SdhE is a small bacterial protein, here from Pseudomonadota, that helps attach the FAD cofactor to succinate dehydrogenase. Its binder in this study was a nanobody. All structures and outcomes described were computational predictions, and none was measured experimentally.

Target sequence: MSQVEHVLWPRNVVRWRSRRGILELDLILMPFFDAYYHHLTPDQRHLHQWLLSQADADLQKWIFRKDRDPDLDPLHLSWIDFVSESVPSPII

Starting nanobody: QVQLQESGGGLVQAGGSLRLSCTTSGLISNIADVSWFRQAPGEEREFVGAIRWKTGETDYADSVKGRFTISRDNAKNTFYLQMNSLKTEDTAVYYCAALAINPDPNRQQPIYWGQGTQVTVSS

The predicted pose of the binder on its target:
């Protein structure tokens, strides 16, 4: 029987899951990992794990179309904003 | 939800080979990747390698690169970890894990773990 993951992922797993294979997401998530992940607190790393666990379509909606689900947790909203604002947006 | 079961563990001499299997069942349409981890006594679980569900792209920990290979069967329900050139430091319980993507953004997306299979490499 599988368990729900509650521990921080190893750093290379975070890097692995940052690469989505979608150019616009990779241009945000990979540079964010490279520049910021080392400095994140454990709580911020848990927020980042939540973010990396979301579907690519949701990430694209939230980050680039600024279309946020009305019931999103305020901490998750703040984390989306922090990640997207920490790296320059790609030119379309 | 996803259910995982490892098999194929055992005793093997250093320099030998062993193939582990991970059978997935349940709702598999939202799996992002399948990963292998290992844990020796008194140590934290260590990432071994992963395969992306959609693309088949793989990546490996430096300690196993060139010796271990992850693959999947044609039915896409079984994943394999082929372990070659085994060393005594590869001795551990090996776990497969799956990251499931849940379309509900208010839920934490879980990693599902198997029960583990013991690999023992003797000198």
């Amino acid at each position: 029987m599988s368990q729900v993951e509650h521990v921080l992922w190893p750093r290379n797993v975070v890097r692995w899951r940052s690469r989505r294979g979608i150019l616009e997401l990779d241009l945000i998530l990979m540079p964010f990992f490279d520049a910021y992940y080392h400095h994140l607190t454990p709580d911020q790393r848990h927020l980042h794990q939540w973010l990396l666990s979301q579907a690519d379509a949701d990430l694209q909606k939230w980050i680039f179309r600024k279309d946020r689900d009305p019931d999103l947790d305020p901490l998750h909203l703040s984390w989306i904003d922090f990640v997207s604002e920490s790296v320059p947006s790609p030119i379309i | 939800q996803v259910q995982l079961q490892e098999s194929g563990g055992g005793l093997v001499q250093a320099g030998g080979s062993l193939r582990l299997s991970c059978t997935t069942s349940g709702l598999i349409s939202n799996i992002a990747d399948v990963s292998w981890f290992r844990q020796a006594p008194g140590e934290e679980r260590e990432f071994v390698g992963a395969i992306r569900w959609k693309t088949g792209e793989t990546d490996y920990a430096d300690s196993v690169k060139g010796r271990f290979t992850i693959s999947r069967d044609n039915a896409k329900n079984t994943f394999y970890l082929q372990m070659n050139s085994l060393k005594t430091e590869d001795t551990a319980v090996y776990y497969c894990a799956a990251l499931a993507i849940n379309p509900d953004p208010n839920r934490q997306q879980p990693i599902y773990w198997g029960q583990g299979t013991q690999v023992t490499v003797s000198s």

Residues were numbered sequentially along each chain, not by an antibody convention. One part of the target site was a helix bearing N12, V13, W16 and R17, flanked by W9 and R19 in loops. Another comprised W50, S53, A55 and W62, together with an acidic loop running from D69 to D73. Each mutant was made from, and compared with, the best design so far, termed the reference, which was initially the starting nanobody.

## Mutant 1: P105G

Binder P105, in CDR3, lay against target W62 and L72 and formed a backbone hydrogen bond to target W50. With P105G, predicted binding weakened relative to the reference. The mutant could not be placed confidently on the target. Glycine removes the nonpolar ring and frees the backbone, and either effect may have unsettled the loop.

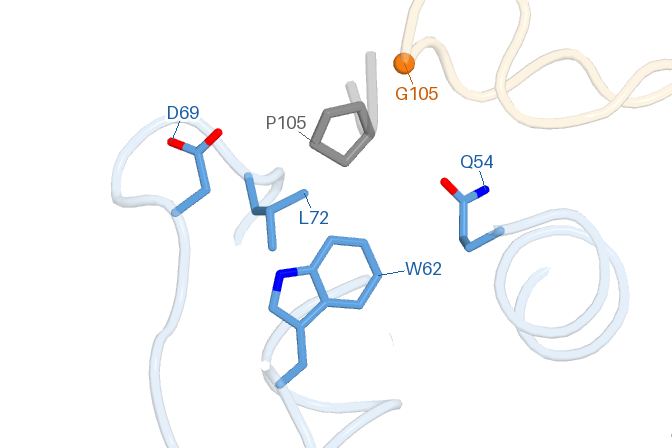
P105G beside target Q54, W62, D69 and L72, with the old side chain in gray, the new one in orange and target residues in blue. Here and below, any dashes link polar atoms that lie close in one sampled model; a bond that most other predictions lack is treated as absent in the text.

## Mutant 2: R52A+P105G

The same glycine was combined with a replacement of binder R52, a CDR2 residue that rested on target W16 and hydrogen-bonded to the backbone of W16 and R19. The pair was predicted to reduce binding, and no reliable pose emerged. Alanine cannot make the arginine's hydrogen bonds, but because P105G was unfavorable alone, the cost of R52A could not be established.

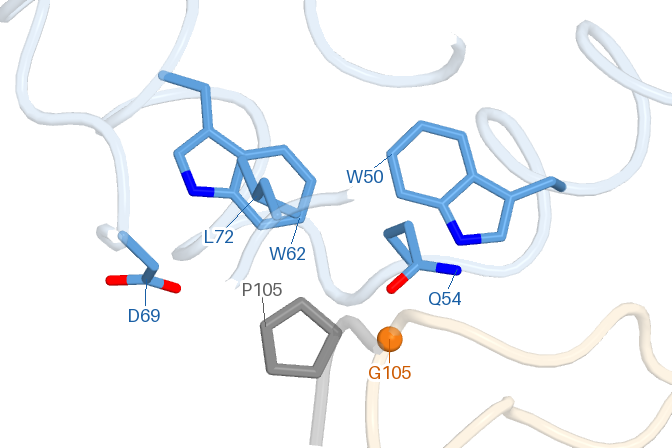
P105G in the double mutant, with target W50, Q54, W62, D69 and L72.

## Mutant 3: S35K

Binder S35, in CDR1, only grazed target R17. The model suggested that S35K severely hindered recognition of the target. Although the resulting pose was uncertain, a long, positive lysine would probably have crowded this position and repelled R17.

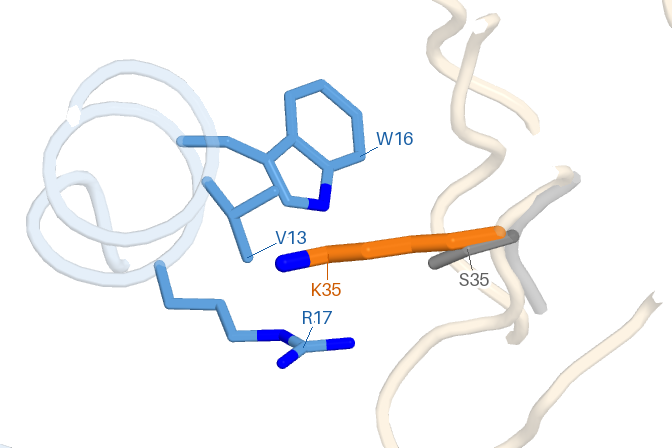
S35K overlaid on the reference pose, near target V13, W16 and R17.

## Mutant 4: N106A

In CDR3, binder N106 hydrogen-bonded to the backbone of target D71 and leaned on L72. N106A was classed as reducing predicted affinity, and its binding geometry was unresolved. A methyl side chain cannot hydrogen-bond, so the loop may have lost a polar attachment with nothing to compensate.

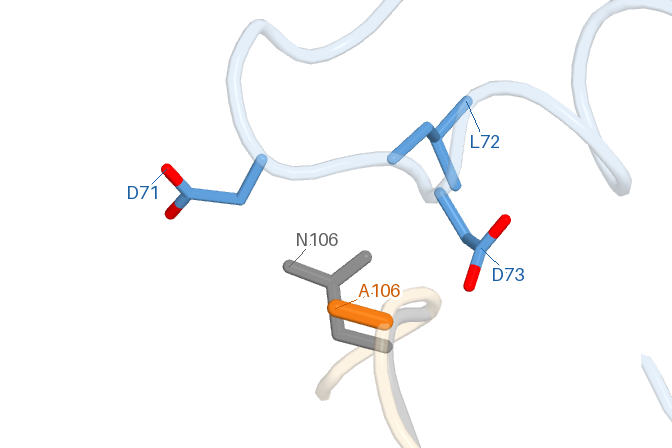
N106A with target D71, L72 and D73.

## Mutant 5: L99E

Binder L99, near the start of CDR3, was in contact with target R17. Computed binding was weaker for L99E than for the reference, and no dependable complex was obtained. Glutamate might have paired with the arginine, but R17 already formed a salt bridge with binder D33. Nonpolar cover was perhaps more useful here than another acid.

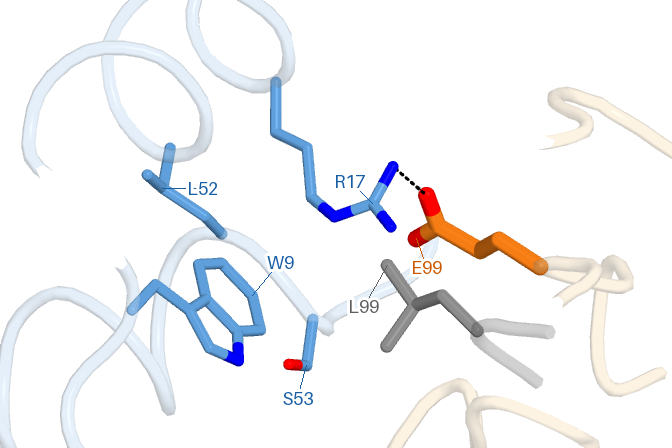
L99E with target W9, R17, L52 and S53.

## Mutant 6: Q109Y

The side chain of binder Q109, also in CDR3, rested against target S53. Q109Y was expected to reduce binding, and the model settled on no clear pose. A bulky, rigid aromatic ring may have been difficult to accommodate between the loop and the target.

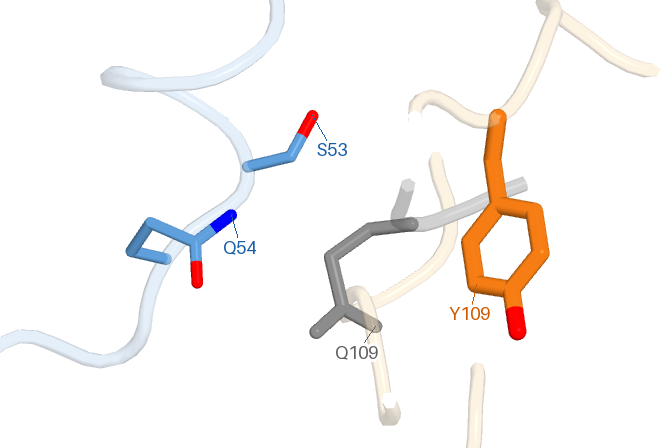
Q109Y beside target S53 and Q54.

## Mutant 7: N106E

This mutant returned to binder N106, the partner of target D71 and L72. According to the model, N106E hindered recognition, leaving the nanobody's position uncertain. Glutamate cannot normally donate a hydrogen bond, and its negative charge would probably have been repelled by target D71 and D73.

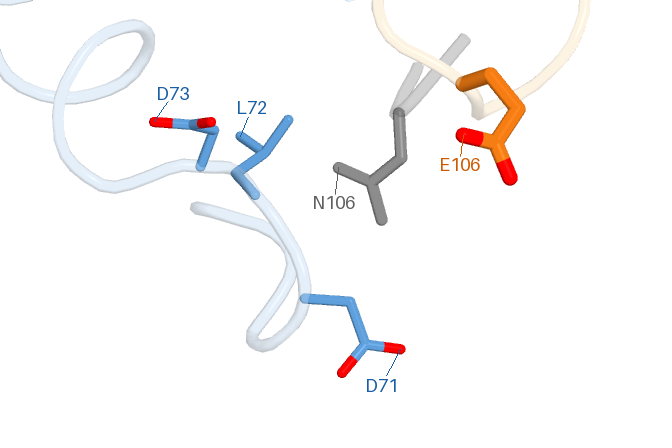
N106E with target D71, L72 and D73.

## Mutant 8: R52A+P105R

Binder R52, which engaged target W16 and R19, again became alanine, while P105, next to target W50, W62 and L72, became arginine. The combination lowered predicted affinity and gave no trustworthy pose. Any attraction between the new arginine and nearby acids apparently did not offset the contacts given up, although neither replacement could be blamed individually.

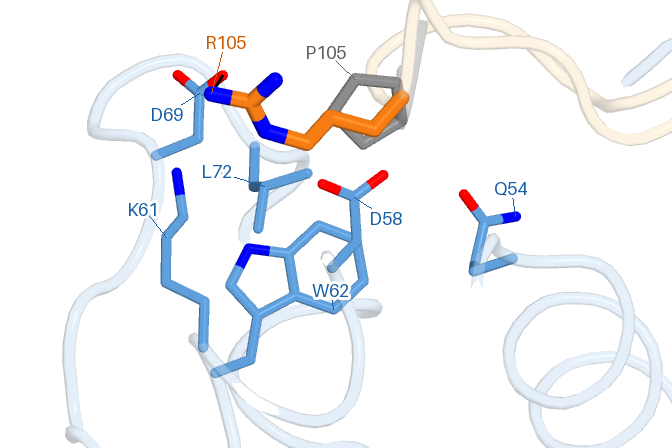
P105R in the double mutant, among target Q54, D58, K61, W62, D69 and L72.

## Mutant 9: K54D+D104R+I111E

Binder K54 in CDR2 and D104 in CDR3 had no persistent contact with the target, whereas I111 lay against target E5 and W9. With all three replaced, predicted binding improved, and this mutant became the reference.

E111 formed a hydrogen bond to target W9 and a salt bridge with R17, while D54 and R104 still had no lasting partners. An acid plausibly suited the indole NH and the arginine better than isoleucine had. The gain nevertheless belonged to the set, since the two charge reversals could have acted at a distance or altered the loops.

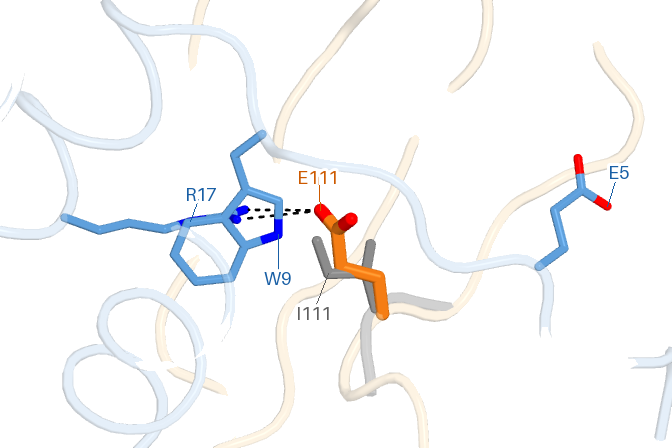
I111E with target E5, W9 and R17.

## Mutant 10: Q109A

In the new reference, binder Q109 made only a glancing contact with target H6. Q109A was predicted to enhance binding and was carried forward. The alanine merely brushed target S53, so new contacts did not explain the gain. Taken with the earlier tyrosine, the result suggested that a small side chain let CDR3 settle more easily.

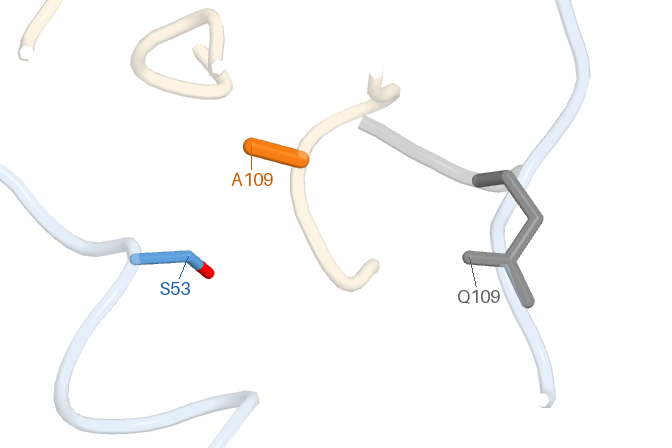
Q109A near target S53, with the previous binder overlaid on the new pose.

## Mutant 11: D33I+N102T+R107K

Binder D33, in CDR1, formed a salt bridge with target R17 and both touched and hydrogen-bonded to W16. In CDR3, N102 lightly contacted target S53 and Q54, and R107 was equally marginal at W50 and Q54. The model indicated that the three replacements greatly hindered recognition, and it found no convincing pose. Isoleucine can make neither of the aspartate's polar interactions, which made D33I the likeliest cause, though it was not tested alone.

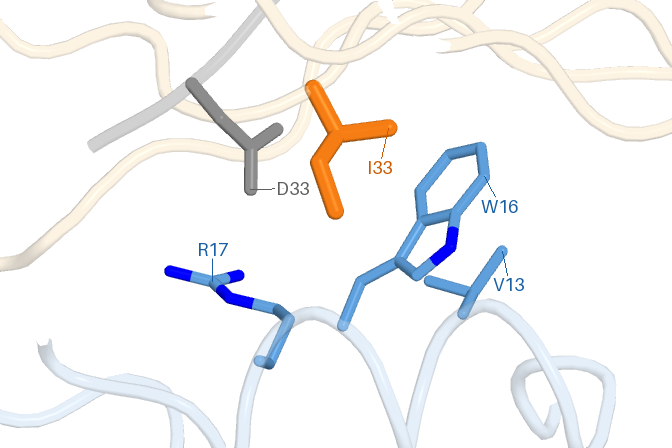
D33I with target V13, W16 and R17.

## Mutant 12: D33G+I51S+N102A

Here binder D33, the partner of target W16 and R17, was replaced along with two peripheral residues: I51, which skimmed W16, and N102, near S53 and Q54. Predicted affinity fell sharply, and the arrangement of the complex was unclear. Loss of the carboxylate was again a plausible reason. Serine in place of I51 may also have loosened the hydrophobic support of CDR2.

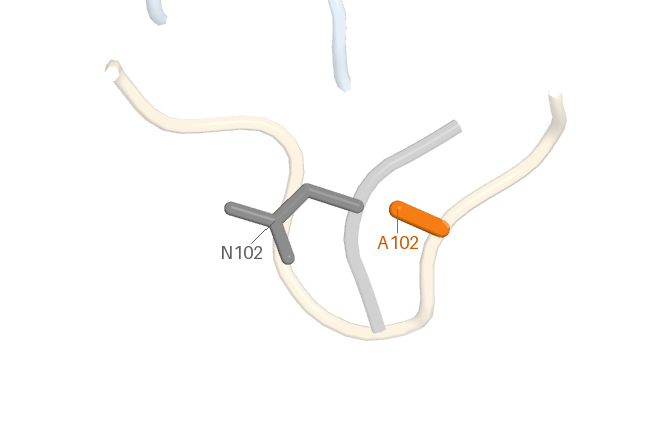
N102A overlaid on the reference pose, with no target residue close enough to be drawn.

## Mutant 13: I51P+R52K

Binder I51 had little contact with target W16. Its neighbor R52 lay on that ring and hydrogen-bonded to the backbone of W16 and R19, despite the nearby positive charge of R19. For I51P+R52K, computed binding was far weaker than for the reference, with no well-defined pose. Lysine keeps the charge but lacks the flat guanidinium group suited to such contacts. Proline could equally have distorted the strand, and the two effects were not separated.

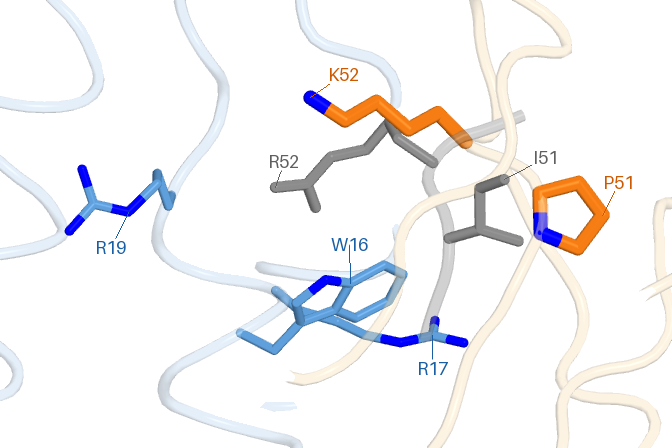
I51P+R52K with target W16, R17 and R19.

## Mutant 14: D33Q+E57I+T58N

Binder D33 and E57 formed salt bridges with target R17 and R19, respectively, while T58 in CDR2 scarcely reached W16 and R19. These replacements were expected to reduce binding greatly, and no credible pose was found. Together they removed both acids facing the arginines, which probably mattered more than the change at T58. Glutamine can still hydrogen-bond, but it offers no counter-charge.

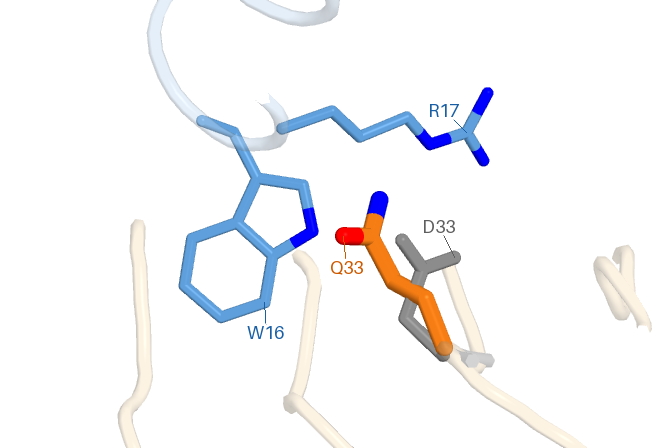
D33Q overlaid on the reference pose, beside target W16 and R17.

## Mutant 15: P105L+N106S

Binder P105 still contacted target W50, W62 and L72. N106 now hydrogen-bonded to target H76 and the backbone of D71 and D73, and lay against L72 and D73. Our model suggested that P105L+N106S enhanced recognition, and the pair was adopted into the reference.

The pose shifted. L105 rested on target D71, and S106 took over the backbone hydrogen bond to W50. Binder N102 came to lie against target S53, and R104 gained a salt bridge with D69. In exchange, R52 lost its hydrogen bond to the W16 backbone and E111 its salt bridge with R17.

Earlier replacements at either position had been unfavorable, so the benefit may have depended on changing both together, or on R104 already being present. Leucine retained nonpolar bulk and serine a small, neutral polar group, which perhaps allowed the loop to reseat.

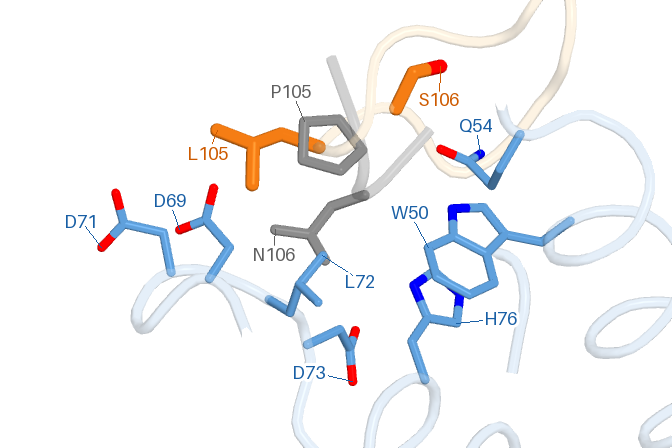
P105L+N106S with target W50, Q54, D69, D71, L72, D73 and H76.

## Mutant 16: E57R+I101A

Binder E57 was paired with target R19, and I101 in CDR3 lay against target A55. E57R+I101A was classed as strongly reducing predicted affinity, so the reference was kept.

R57 pressed against R19, putting like charges where a salt bridge had been, and A101 only just reached target S53. Binder R52 lost its hydrogen bond to the R19 backbone and moved near target R20, while N102 lost its backbone pairing with S53. L99 gained contact with S53 and E111 recovered its salt bridge with R17, but these did not compensate. Repulsion and lost nonpolar contact probably both contributed.

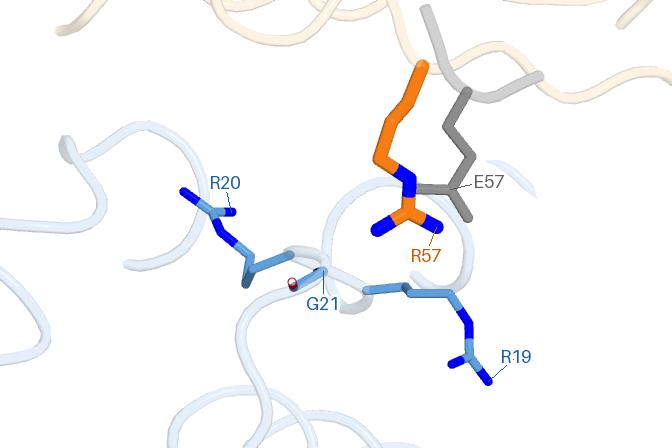
E57R with target R19, R20 and G21.

## The resulting design

The best design overall was mutant 15, which carried K54D+D104R+P105L+N106S+Q109A+I111E. Its predicted binding was far better than that of the starting nanobody, and its interface was modelled with confidence.

Final nanobody: QVQLQESGGGLVQAGGSLRLSCTTSGLISNIADVSWFRQAPGEEREFVGAIRWDTGETDYADSVKGRFTISRDNAKNTFYLQMNSLKTEDTAVYYCAALAINPRLSRQAPEYWGQGTQVTVSS

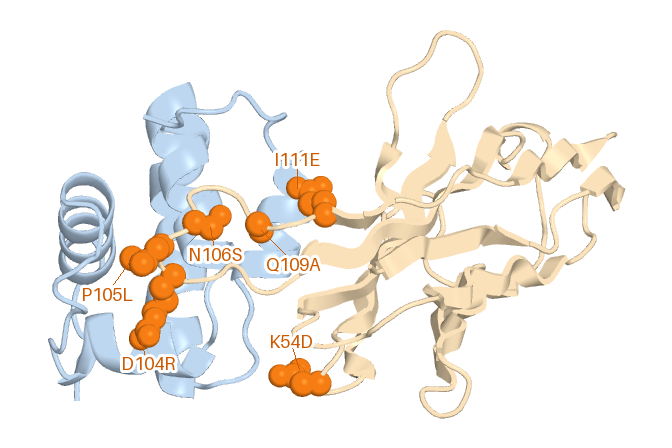
The final complex, with the target in pale blue, the binder in pale orange and side chains that differ from the start as orange spheres.

## What the predictions favored

At the helix bearing W16, the predictions favored acids opposite the target's arginines: binder D33 for R17 and E57 for R19. Binder A50, R52 and D59 surrounded target W16, with R52 also bonding to the R19 backbone, and framework F37 and F47 covered V13. Every mutant that altered D33, R52 or E57 fared worse, although each carried other replacements too.

In CDR3, the favored residues were nonpolar at L99, against target W9 and R17, and at I101, against A55. Small alanine was preferred at 109, and E111 supplied a hydrogen-bond acceptor for W9. The target's acidic region was met by positive charge, with binder R104 bridging to D58 and D69 and R107 to D73. Between them, L105 and S106 were favored as a pair, while N102 hydrogen-bonded to target S53. Some like-charge contacts were tolerated, including binder D54 near target D56 and R104 near K61.

The predictions argued against lysine at binder position 35, an acid at 99 or 106, glycine at 105, alanine alone at 106 and a bulky aromatic at 109. They also disfavored combinations that stripped away or reversed the negative charges facing target R17 and R19.